# Mutating a nanobody against a FeoA domain protein

The surface this nanobody covered was a patch of strands and loops, mixing hydrophobic side chains, charged residues and exposed backbone, on the FeoA domain-containing protein of Thermodesulforhabdus norvegica. Every structure and every change in binding here came from prediction, not measurement.

Target: MLMKDDNPKCGLFYESRGGSTSGREEVIPLSETKPGDQVRLVRLDGGRLMCARLAHMGLYPGVQVTVVSGGRGAPVIVRKGHSTISIGRGMSRKILVQKLNPS

Starting nanobody: QVQLQESGGGLVQTGGSLRLSCKASGRTDGIVAMAWSRQAPGKQREFVASIWYHAGITYYSGSVKGRFTVSRDNAKETVYLQMNDLKPEDSAVYYCAALVIERDGGKYYLTTYWGRGTQVTVSS

In silico complex, binder last:
């Protein structure tokens, strides 16, 4: 599978902090996000099969997505570029994300 | 807490190469990514490259892609930045950063730690 460089161009640390700031942002499971959230994947707590399936869909640590729908036990639907991806509740609990926009 | 120590900076001629190192120490088990940023005088700090620990995925800014390579030595808790084909515009203080997941009060938080930086000067 070829890695595409189509993610947002702003650097992970460039957007997060200047050199003098030590900020602290809550990391939550993808299952606890809300529609409209912009998030970055930071850790996948699943086994190799889950991580491989997600990577095949372009979902791996560092990737930014927008949450389209989800919550309250429903599958979480995210958008990466022009693609939408549906993630079941069990899997979404094992994907840790950083919120990129205040909510 | 995580402490970061950069090394390997210096003076180099245009077209030359340098390898920067960043050694992480302290409570390193929560590190999810390490990154390099740089800051030239009078400019904002800008992203250079990052490496994410779980899958080894790397990201590069457009200005360094193809010339710089970030890599990791797990045994030494060290991340490297190999900088090739250096140009005068690459002159800056290079900072290492670590993104760390930390648990506090039953919740997880993402904290960024920064090193003190190492100077890279590329002469024309």
């Amino acid at each position: 599978m070829l890695m595409k460089d189509d993610n947002p161009k702003c650097g992970l640390f460039y957007e997060s902090r200047g050199g003098s700031t030590s900020g602290r942002e809550e990391v939550i499971p993808l299952s606890e996000t809300k529609p409209g959230d912009q998030v970055r994947l930071v850790r996948l707590d699943g086994g190799r099969l889950m991580c491989a399936r997600l990577a095949h869909m372009g979902l791996y640590p560092g990737v930014q997505v927008t949450v389209v729908s989800g919550g309250r036990g429903a599958p979480v639907i995210v958008r990466k570029g022009h693609s939408t991806i549906s993630i079941g509740r069990g899997m979404s609990r094992k994907i840790l994300v950083q919120k990129l926009n205040p909510s | 807490q995580v402490q970061l120590q950069e090394s390997g900076g210096g003076l180099v001629q245009t077209g030359g190469s340098l390898r920067l190192s960043c050694k992480a120490s302290g409570r390193t088990d929560g590190i999810v990514a390490m990154a390099w940023s740089r800051q030239a005088p009078g400019k904002q700090r800008e992203f250079v490259a990052s490496i994410w620990y779980h899958a080894g995925i790397t990201y590069y800014s457009g200005s360094v892609k193809g010339r710089f390579t970030v890599s990791r030595d797990n045994a030494k808790e060290t991340v490297y930045l190999q900088m090739n084909d250096l140009k005068p515009e690459d002159s800056a203080v290079y900072y290492c950063a670590a993104l760390v997941i930390e648990r506090d009060g039953g919740k997880y938080y993402l904290t960024t730690y920064w090193g003190r930086g190492t100077q890279v000067t590329v002469s024309s």

Numbering is sequential along each chain rather than by an antibody scheme. All mutations were in the binder, each variant being made from the running best, initially the starting nanobody.

1. The p.Ser50Glu variant was predicted to bind about as strongly as the running best, which stayed in place. In CDR2, serine had touched the target's Phe13, whereas glutamate found no lasting partner. The binder repositioned and its Leu99 also left Phe13, suggesting that neither contact was essential.

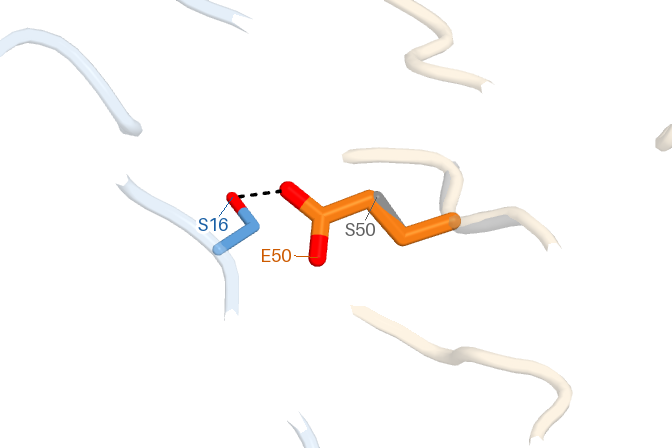
Close-up of p.Ser50Glu near target Ser16, with the old binder laid onto the new pose, the old side chain gray, the new one orange and the target blue. Only one of the repeated predictions is pictured each time, with dashes for its possible hydrogen bonds; only those that persist from model to model count as bonds in the text.

2. Introducing p.Trp52Phe/p.Thr112Trp decreased predicted affinity. Trp52 in CDR2 had lain against the target's Arg40, Val42, Pro61 and Gly62, and Thr112 in CDR3 against Phe13. The variant could not be placed reliably, so either the smaller ring at 52 or the added bulk at 112 may have been responsible.

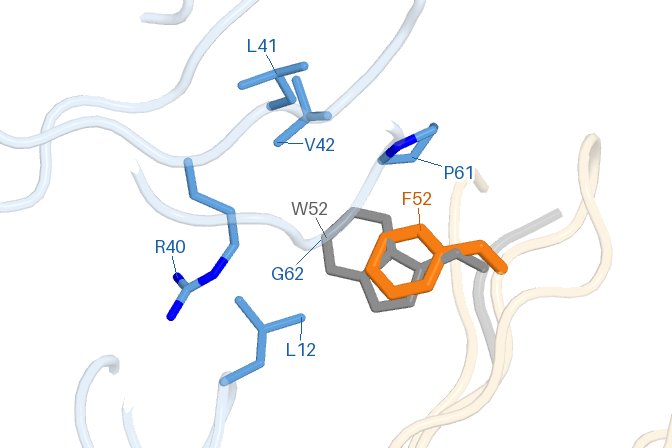
The p.Trp52Phe site, laid onto the earlier pose, with target Arg40, Val42, Pro61 and Gly62.

3. The computed outcome of p.Asp104Asn/p.Thr112Asn was weaker binding. These CDR3 mutations removed the charge that had paired with target Arg24 and put a more polar group where threonine had met Phe13. No dependable complex emerged, and their effects could not be separated.

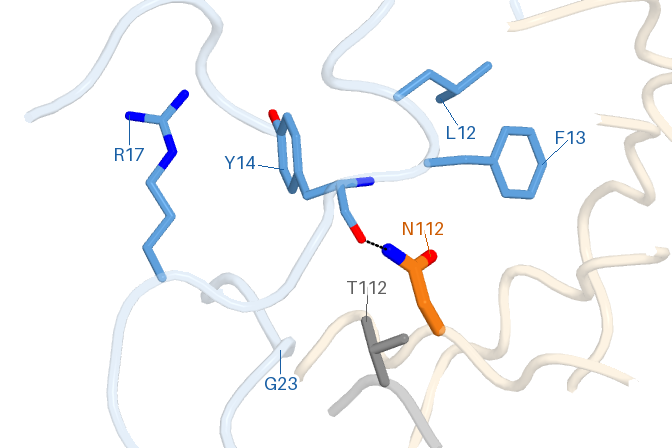
The p.Thr112Asn site with target Leu12, Phe13, Tyr14, Arg17 and Gly23.

4. With p.Tyr109His, engagement with the target was expected to be impaired. This CDR3 tyrosine had rested against the target's Arg24 and Glu26. Histidine's smaller, more polar ring may have covered those side chains less well, though the variant's placement was too uncertain to tell.

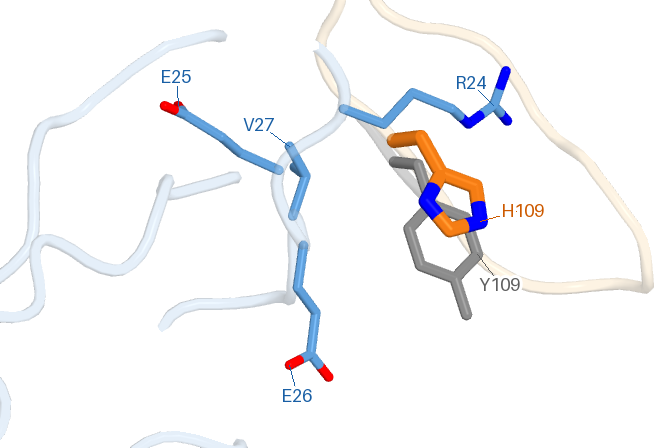
The p.Tyr109His site with target Arg24, Glu25, Glu26 and Val27.

5. Modelling flagged p.Ala35Trp/p.Tyr109Glu as probably far looser than the running best. Tryptophan could have crowded target Phe13, which the small CDR1 alanine had touched, while glutamate replaced a ring with negative charge near target Glu26. Without a trustworthy structure, both explanations remained conjecture.

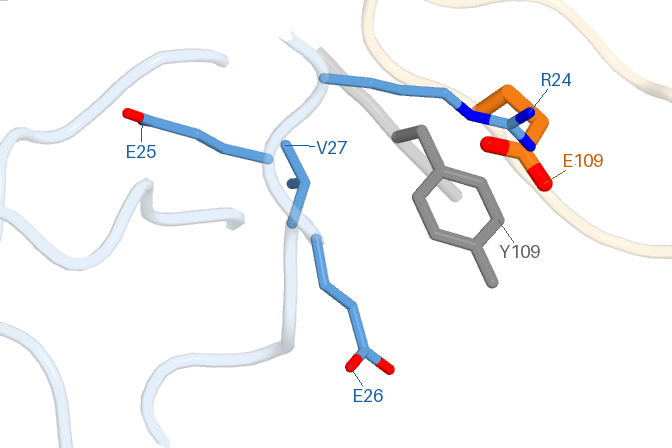
The p.Tyr109Glu site, laid onto the earlier pose, with target Arg24 to Val27.

6. The p.Leu99Gly variant was predicted to bind more strongly and became the running best. The CDR3 leucine had pressed against target Phe13; glycine only grazed Leu12 and Phe13. The binder resettled, its Thr112 forming a backbone hydrogen bond with target Gly23 while its Leu110 left Val27 and Gln98. Extra room or flexibility may have allowed a better fit.

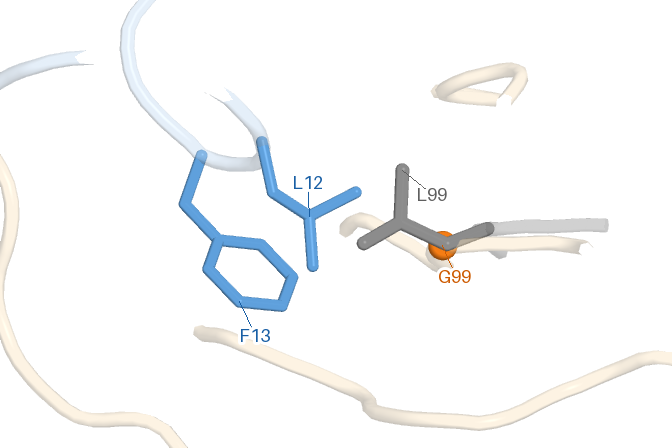
The p.Leu99Gly site with target Leu12 and Phe13.

7. Introducing p.His54Gln increased predicted affinity, and it was carried forward. In CDR2, histidine had touched the target's Cys51 and Pro61. Glutamine kept Pro61, reached Leu44 and hydrogen-bonded to the Leu44 backbone, plausibly because its flexible amide suited that spot. Elsewhere, binder Tyr59 regained a hydrogen bond to the Pro61 backbone, and Tyr108 left target Leu96.

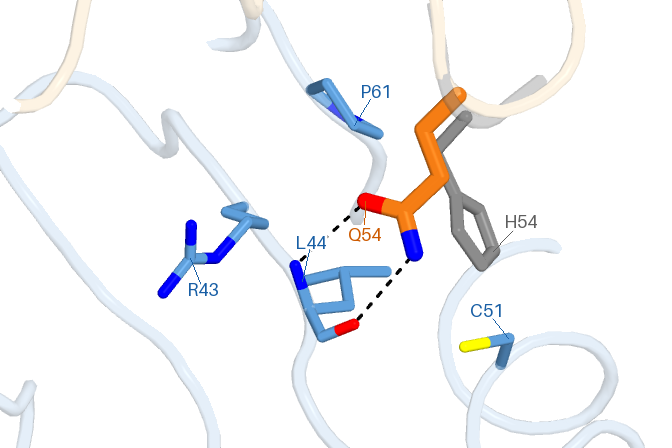
The p.His54Gln site with target Arg43, Leu44, Cys51 and Pro61.

8. The modelled outcome of p.Val32Thr was a loss of binding. This CDR1 residue traded contact with target Arg43 for a hydrogen bond to the Val42 backbone. The two side chains have similar shapes, so nonpolar contact was apparently worth more here than a hydroxyl that had to shed water.

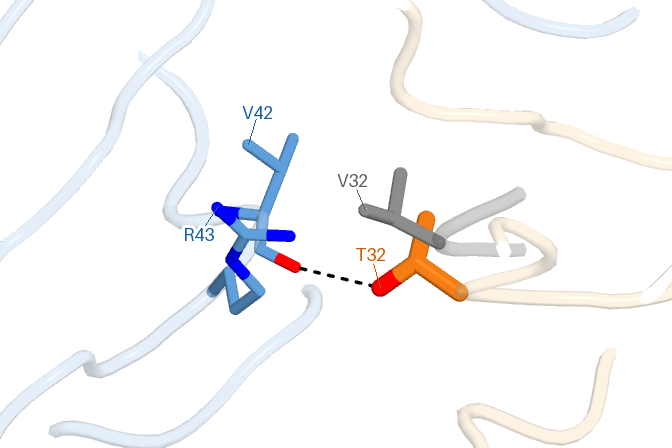
The p.Val32Thr site with target Val42 and Arg43.

9. Taking on p.Asp104Glu/p.Lys107Leu was expected to impair engagement. In CDR3, glutamate preserved the salt bridge to target Arg24, leucine lost lysine's faint contact with Glu26, and binder Tyr108 gained contact with Val27. Losing a positive charge near Glu26 may have hurt, but so might the longer acid.

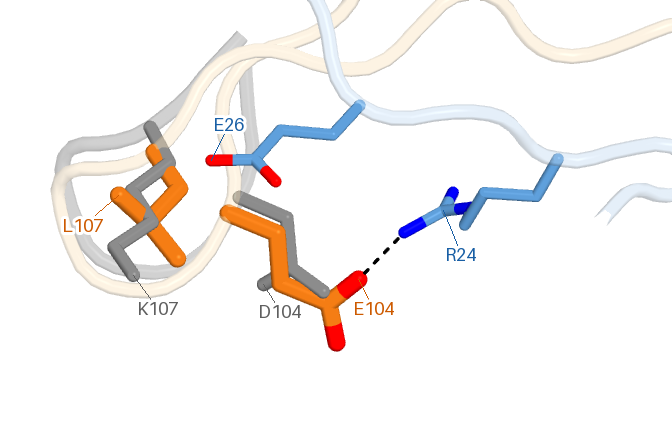
The p.Asp104Glu/p.Lys107Leu sites with target Arg24 and Glu26.

10. The prediction for p.Ala35Ser/p.Gly99Thr was probably looser binding. Serine gave up alanine's contact with target Phe13, and threonine, like glycine, only brushed that ring. Binder Leu110 regained Val27 and Thr112 made a backbone hydrogen bond with target Ser22, without compensating. Either polarity at 35 or bulk at 99 could have been the cost.

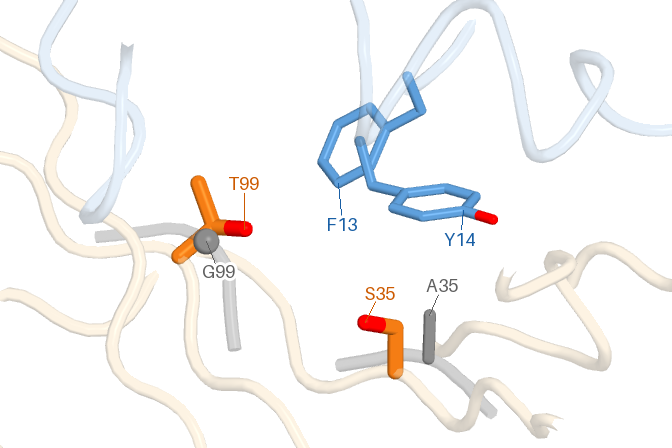
The p.Ala35Ser/p.Gly99Thr sites with target Phe13 and Tyr14.

11. The p.Leu110Asp variant was predicted to bind less strongly than the running best. This CDR3 position kept its backbone hydrogen bond with target Glu25 but exchanged contact with Gln98 for a salt bridge and hydrogen bond with Arg17. Other binder residues gained contacts too, so the contact pattern did not explain the loss; partly burying a charge might have.

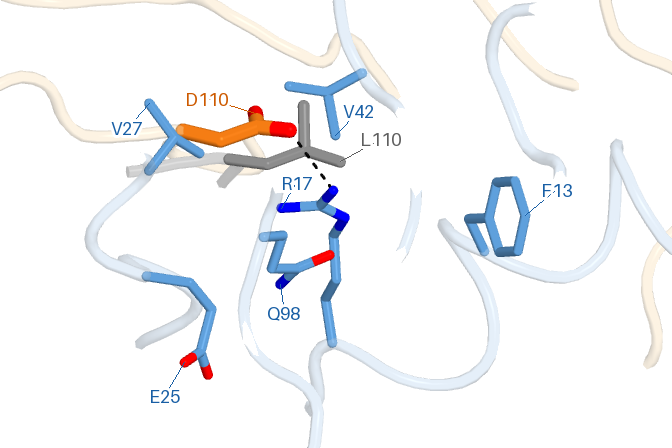
The p.Leu110Asp site with target Phe13, Arg17, Glu25, Val27, Val42 and Gln98.

12. Introducing p.Asp104Gln left predicted affinity essentially unchanged, and aspartate was retained. A hydrogen bond to target Arg24 replaced the salt bridge, suggesting that a neutral polar partner could serve about as well as an acid.

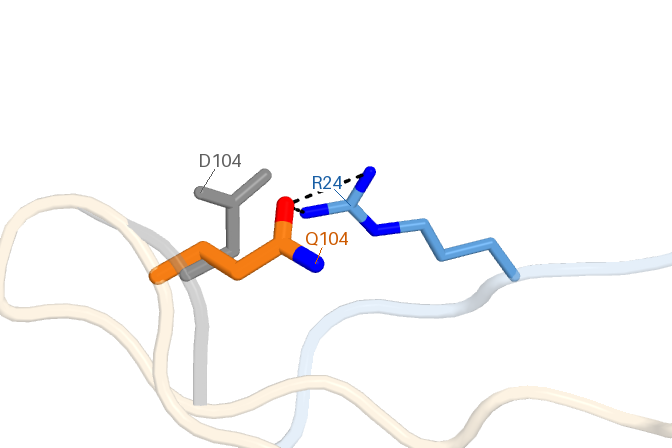
The p.Asp104Gln site with target Arg24.

13. The computed outcome of p.Leu110Phe was no real change in binding, so leucine stayed. The ring kept the interactions with target Glu25 and Gln98 and reached Phe13 and Val42. The binder also moved, bringing its Phe47 and Ser50 against the target's Gly11 region. A larger hydrophobe seemed tolerated, but the added contacts brought no advantage.

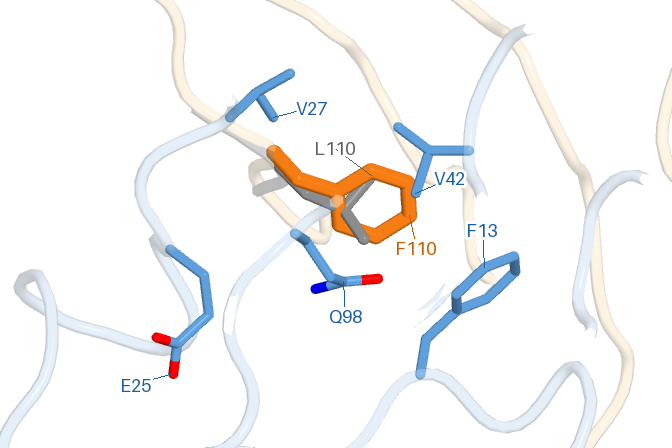
The p.Leu110Phe site with target Phe13, Glu25, Val27, Val42 and Gln98.

14. With p.Gln54Glu, engagement was expected to be impaired. Glutamate still touched target Pro61 but lost Leu44, hydrogen bond included, while binder Tyr59 switched its hydrogen bond from Pro61 to Gly62. A carboxylate cannot donate to a backbone carbonyl as an amide can, which probably mattered here.

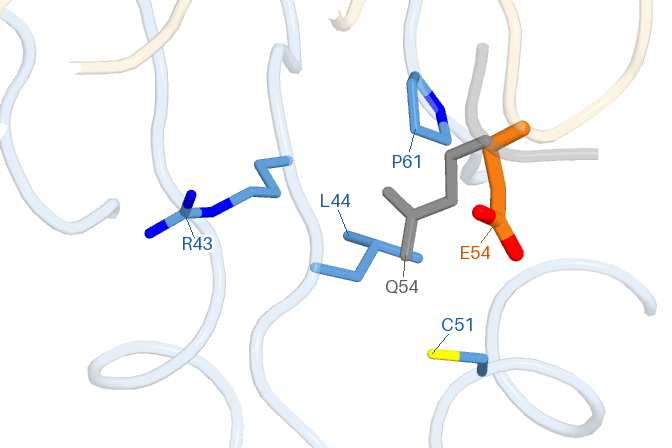
The p.Gln54Glu site with target Arg43, Leu44, Cys51 and Pro61.

15. Modelling flagged p.Tyr109Phe as probably indistinguishable from the running best, and it was not adopted. Both rings lay along the target's Arg24, Glu25 and Glu26, so the hydroxyl appeared dispensable.

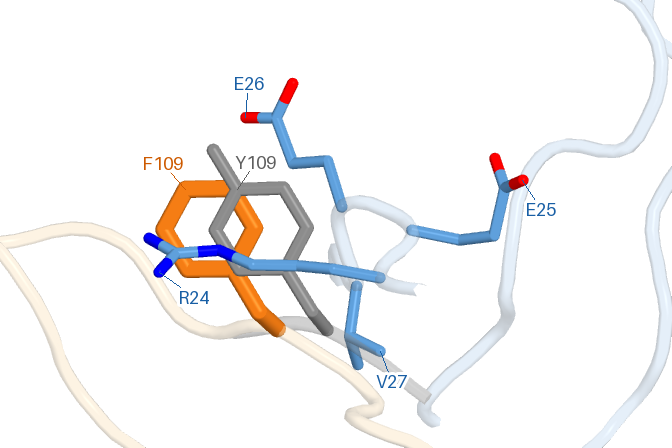
The p.Tyr109Phe site with target Arg24 to Val27.

16. The p.Tyr109Lys variant was predicted to bind less strongly than the running best. Lysine stayed against target Glu25 and Glu26 but lost Arg24, which carries the same charge. Together with the histidine and phenylalanine results, this pointed to a preference for a broad, largely nonpolar ring.

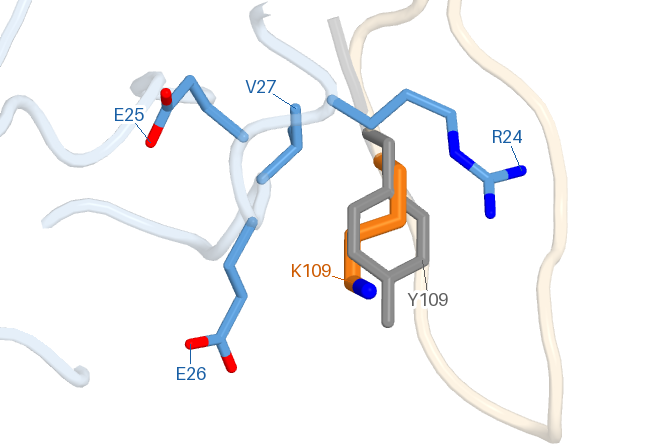
The p.Tyr109Lys site with target Arg24 to Val27.

17. Introducing p.Ile57Asn/p.Tyr108Leu increased predicted affinity, and both joined the running best. In CDR2, asparagine kept isoleucine's contact with target Tyr60 and hydrogen-bonded to the Pro61 backbone, which binder Tyr59 released. In CDR3, leucine kept the backbone hydrogen bond with target Val27 and added nonpolar contact with it, while binder Ile101 reached Val42. Neither mutation could be credited alone.

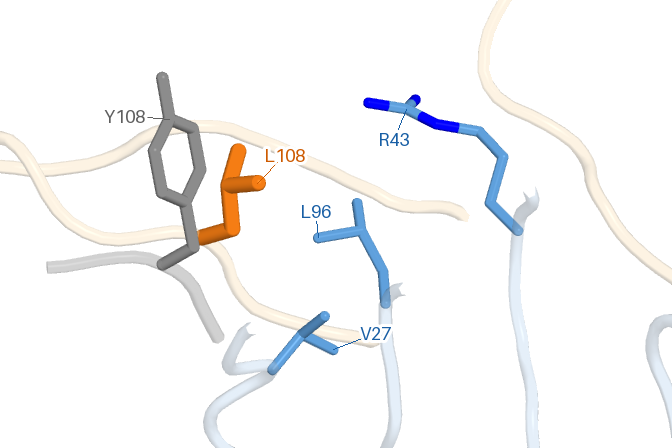
The p.Tyr108Leu site with target Val27, Arg43 and Leu96.

18. The modelled outcome of p.Ile101Arg was a large loss of binding. This CDR3 isoleucine had nestled against the target's Val42 and Arg43. Arginine gave up those contacts and brought positive charge close to Arg43, so repulsion probably compounded the lost packing.

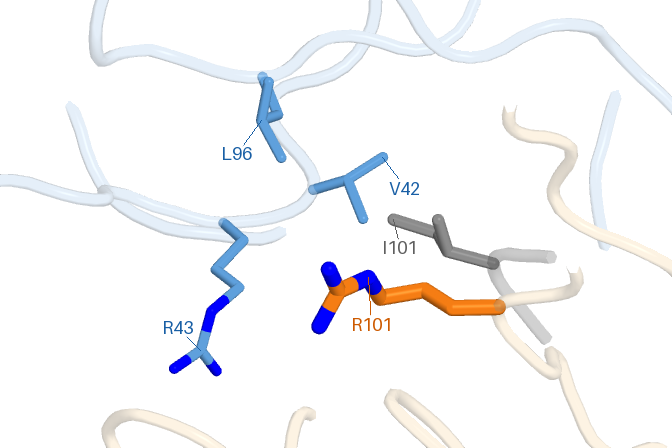
The p.Ile101Arg site with target Val42, Arg43 and Leu96.

19. With p.Ile101Leu, engagement was expected to be preserved, and isoleucine was kept. Leucine still met target Arg43 and touched Val27 instead of Val42, while the binder's framework Phe47 picked up target Pro8. Either aliphatic shape seemed to suit the site.

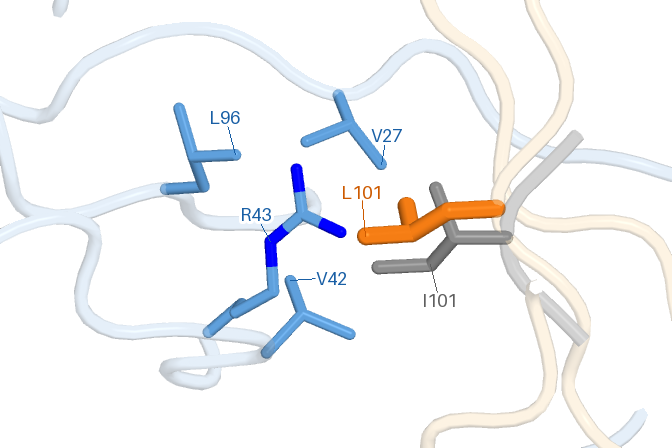
The p.Ile101Leu site with target Val27, Val42, Arg43 and Leu96.

The best design overall carried p.His54Gln/p.Ile57Asn/p.Leu99Gly/p.Tyr108Leu. It was predicted to bind far better than the starting nanobody, with a confidently modelled interface.

Final nanobody: QVQLQESGGGLVQTGGSLRLSCKASGRTDGIVAMAWSRQAPGKQREFVASIWYQAGNTYYSGSVKGRFTVSRDNAKETVYLQMNDLKPEDSAVYYCAAGVIERDGGKLYLTTYWGRGTQVTVSS

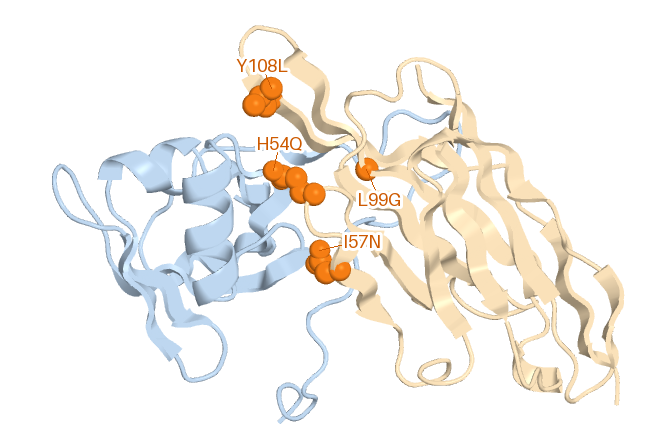
The final complex, with the target pale blue, the binder pale orange and the side chains that differ from the start as orange spheres.

For this target, the predictions favored a CDR3 that made backbone hydrogen bonds with the target's Gly23, Glu25 and Val27. Along that stretch they favored tyrosine or phenylalanine at binder position 109, a hydrophobe at 110, and aspartate or glutamine at 104 facing target Arg24. Near target Arg43, they favored aliphatic residues at binder positions 32 and 101. Near target Phe13, glycine did better than leucine at binder position 99.

In CDR2, the preferred residue at 54 was glutamine, reaching the target's Leu44 backbone. Asn57 was favored only jointly with Leu108 in CDR3. Trp52, Ala35 and Thr112 stayed in the binder's interface, but their replacements were tested only in pairs, leaving their individual needs unsettled.

The predictions argued above all against arginine at binder position 101, and also against acids at 54 or 110, threonine at 32, and histidine or lysine at 109. A new hydrogen bond or salt bridge was no guarantee of better predicted binding when it displaced a nonpolar side chain.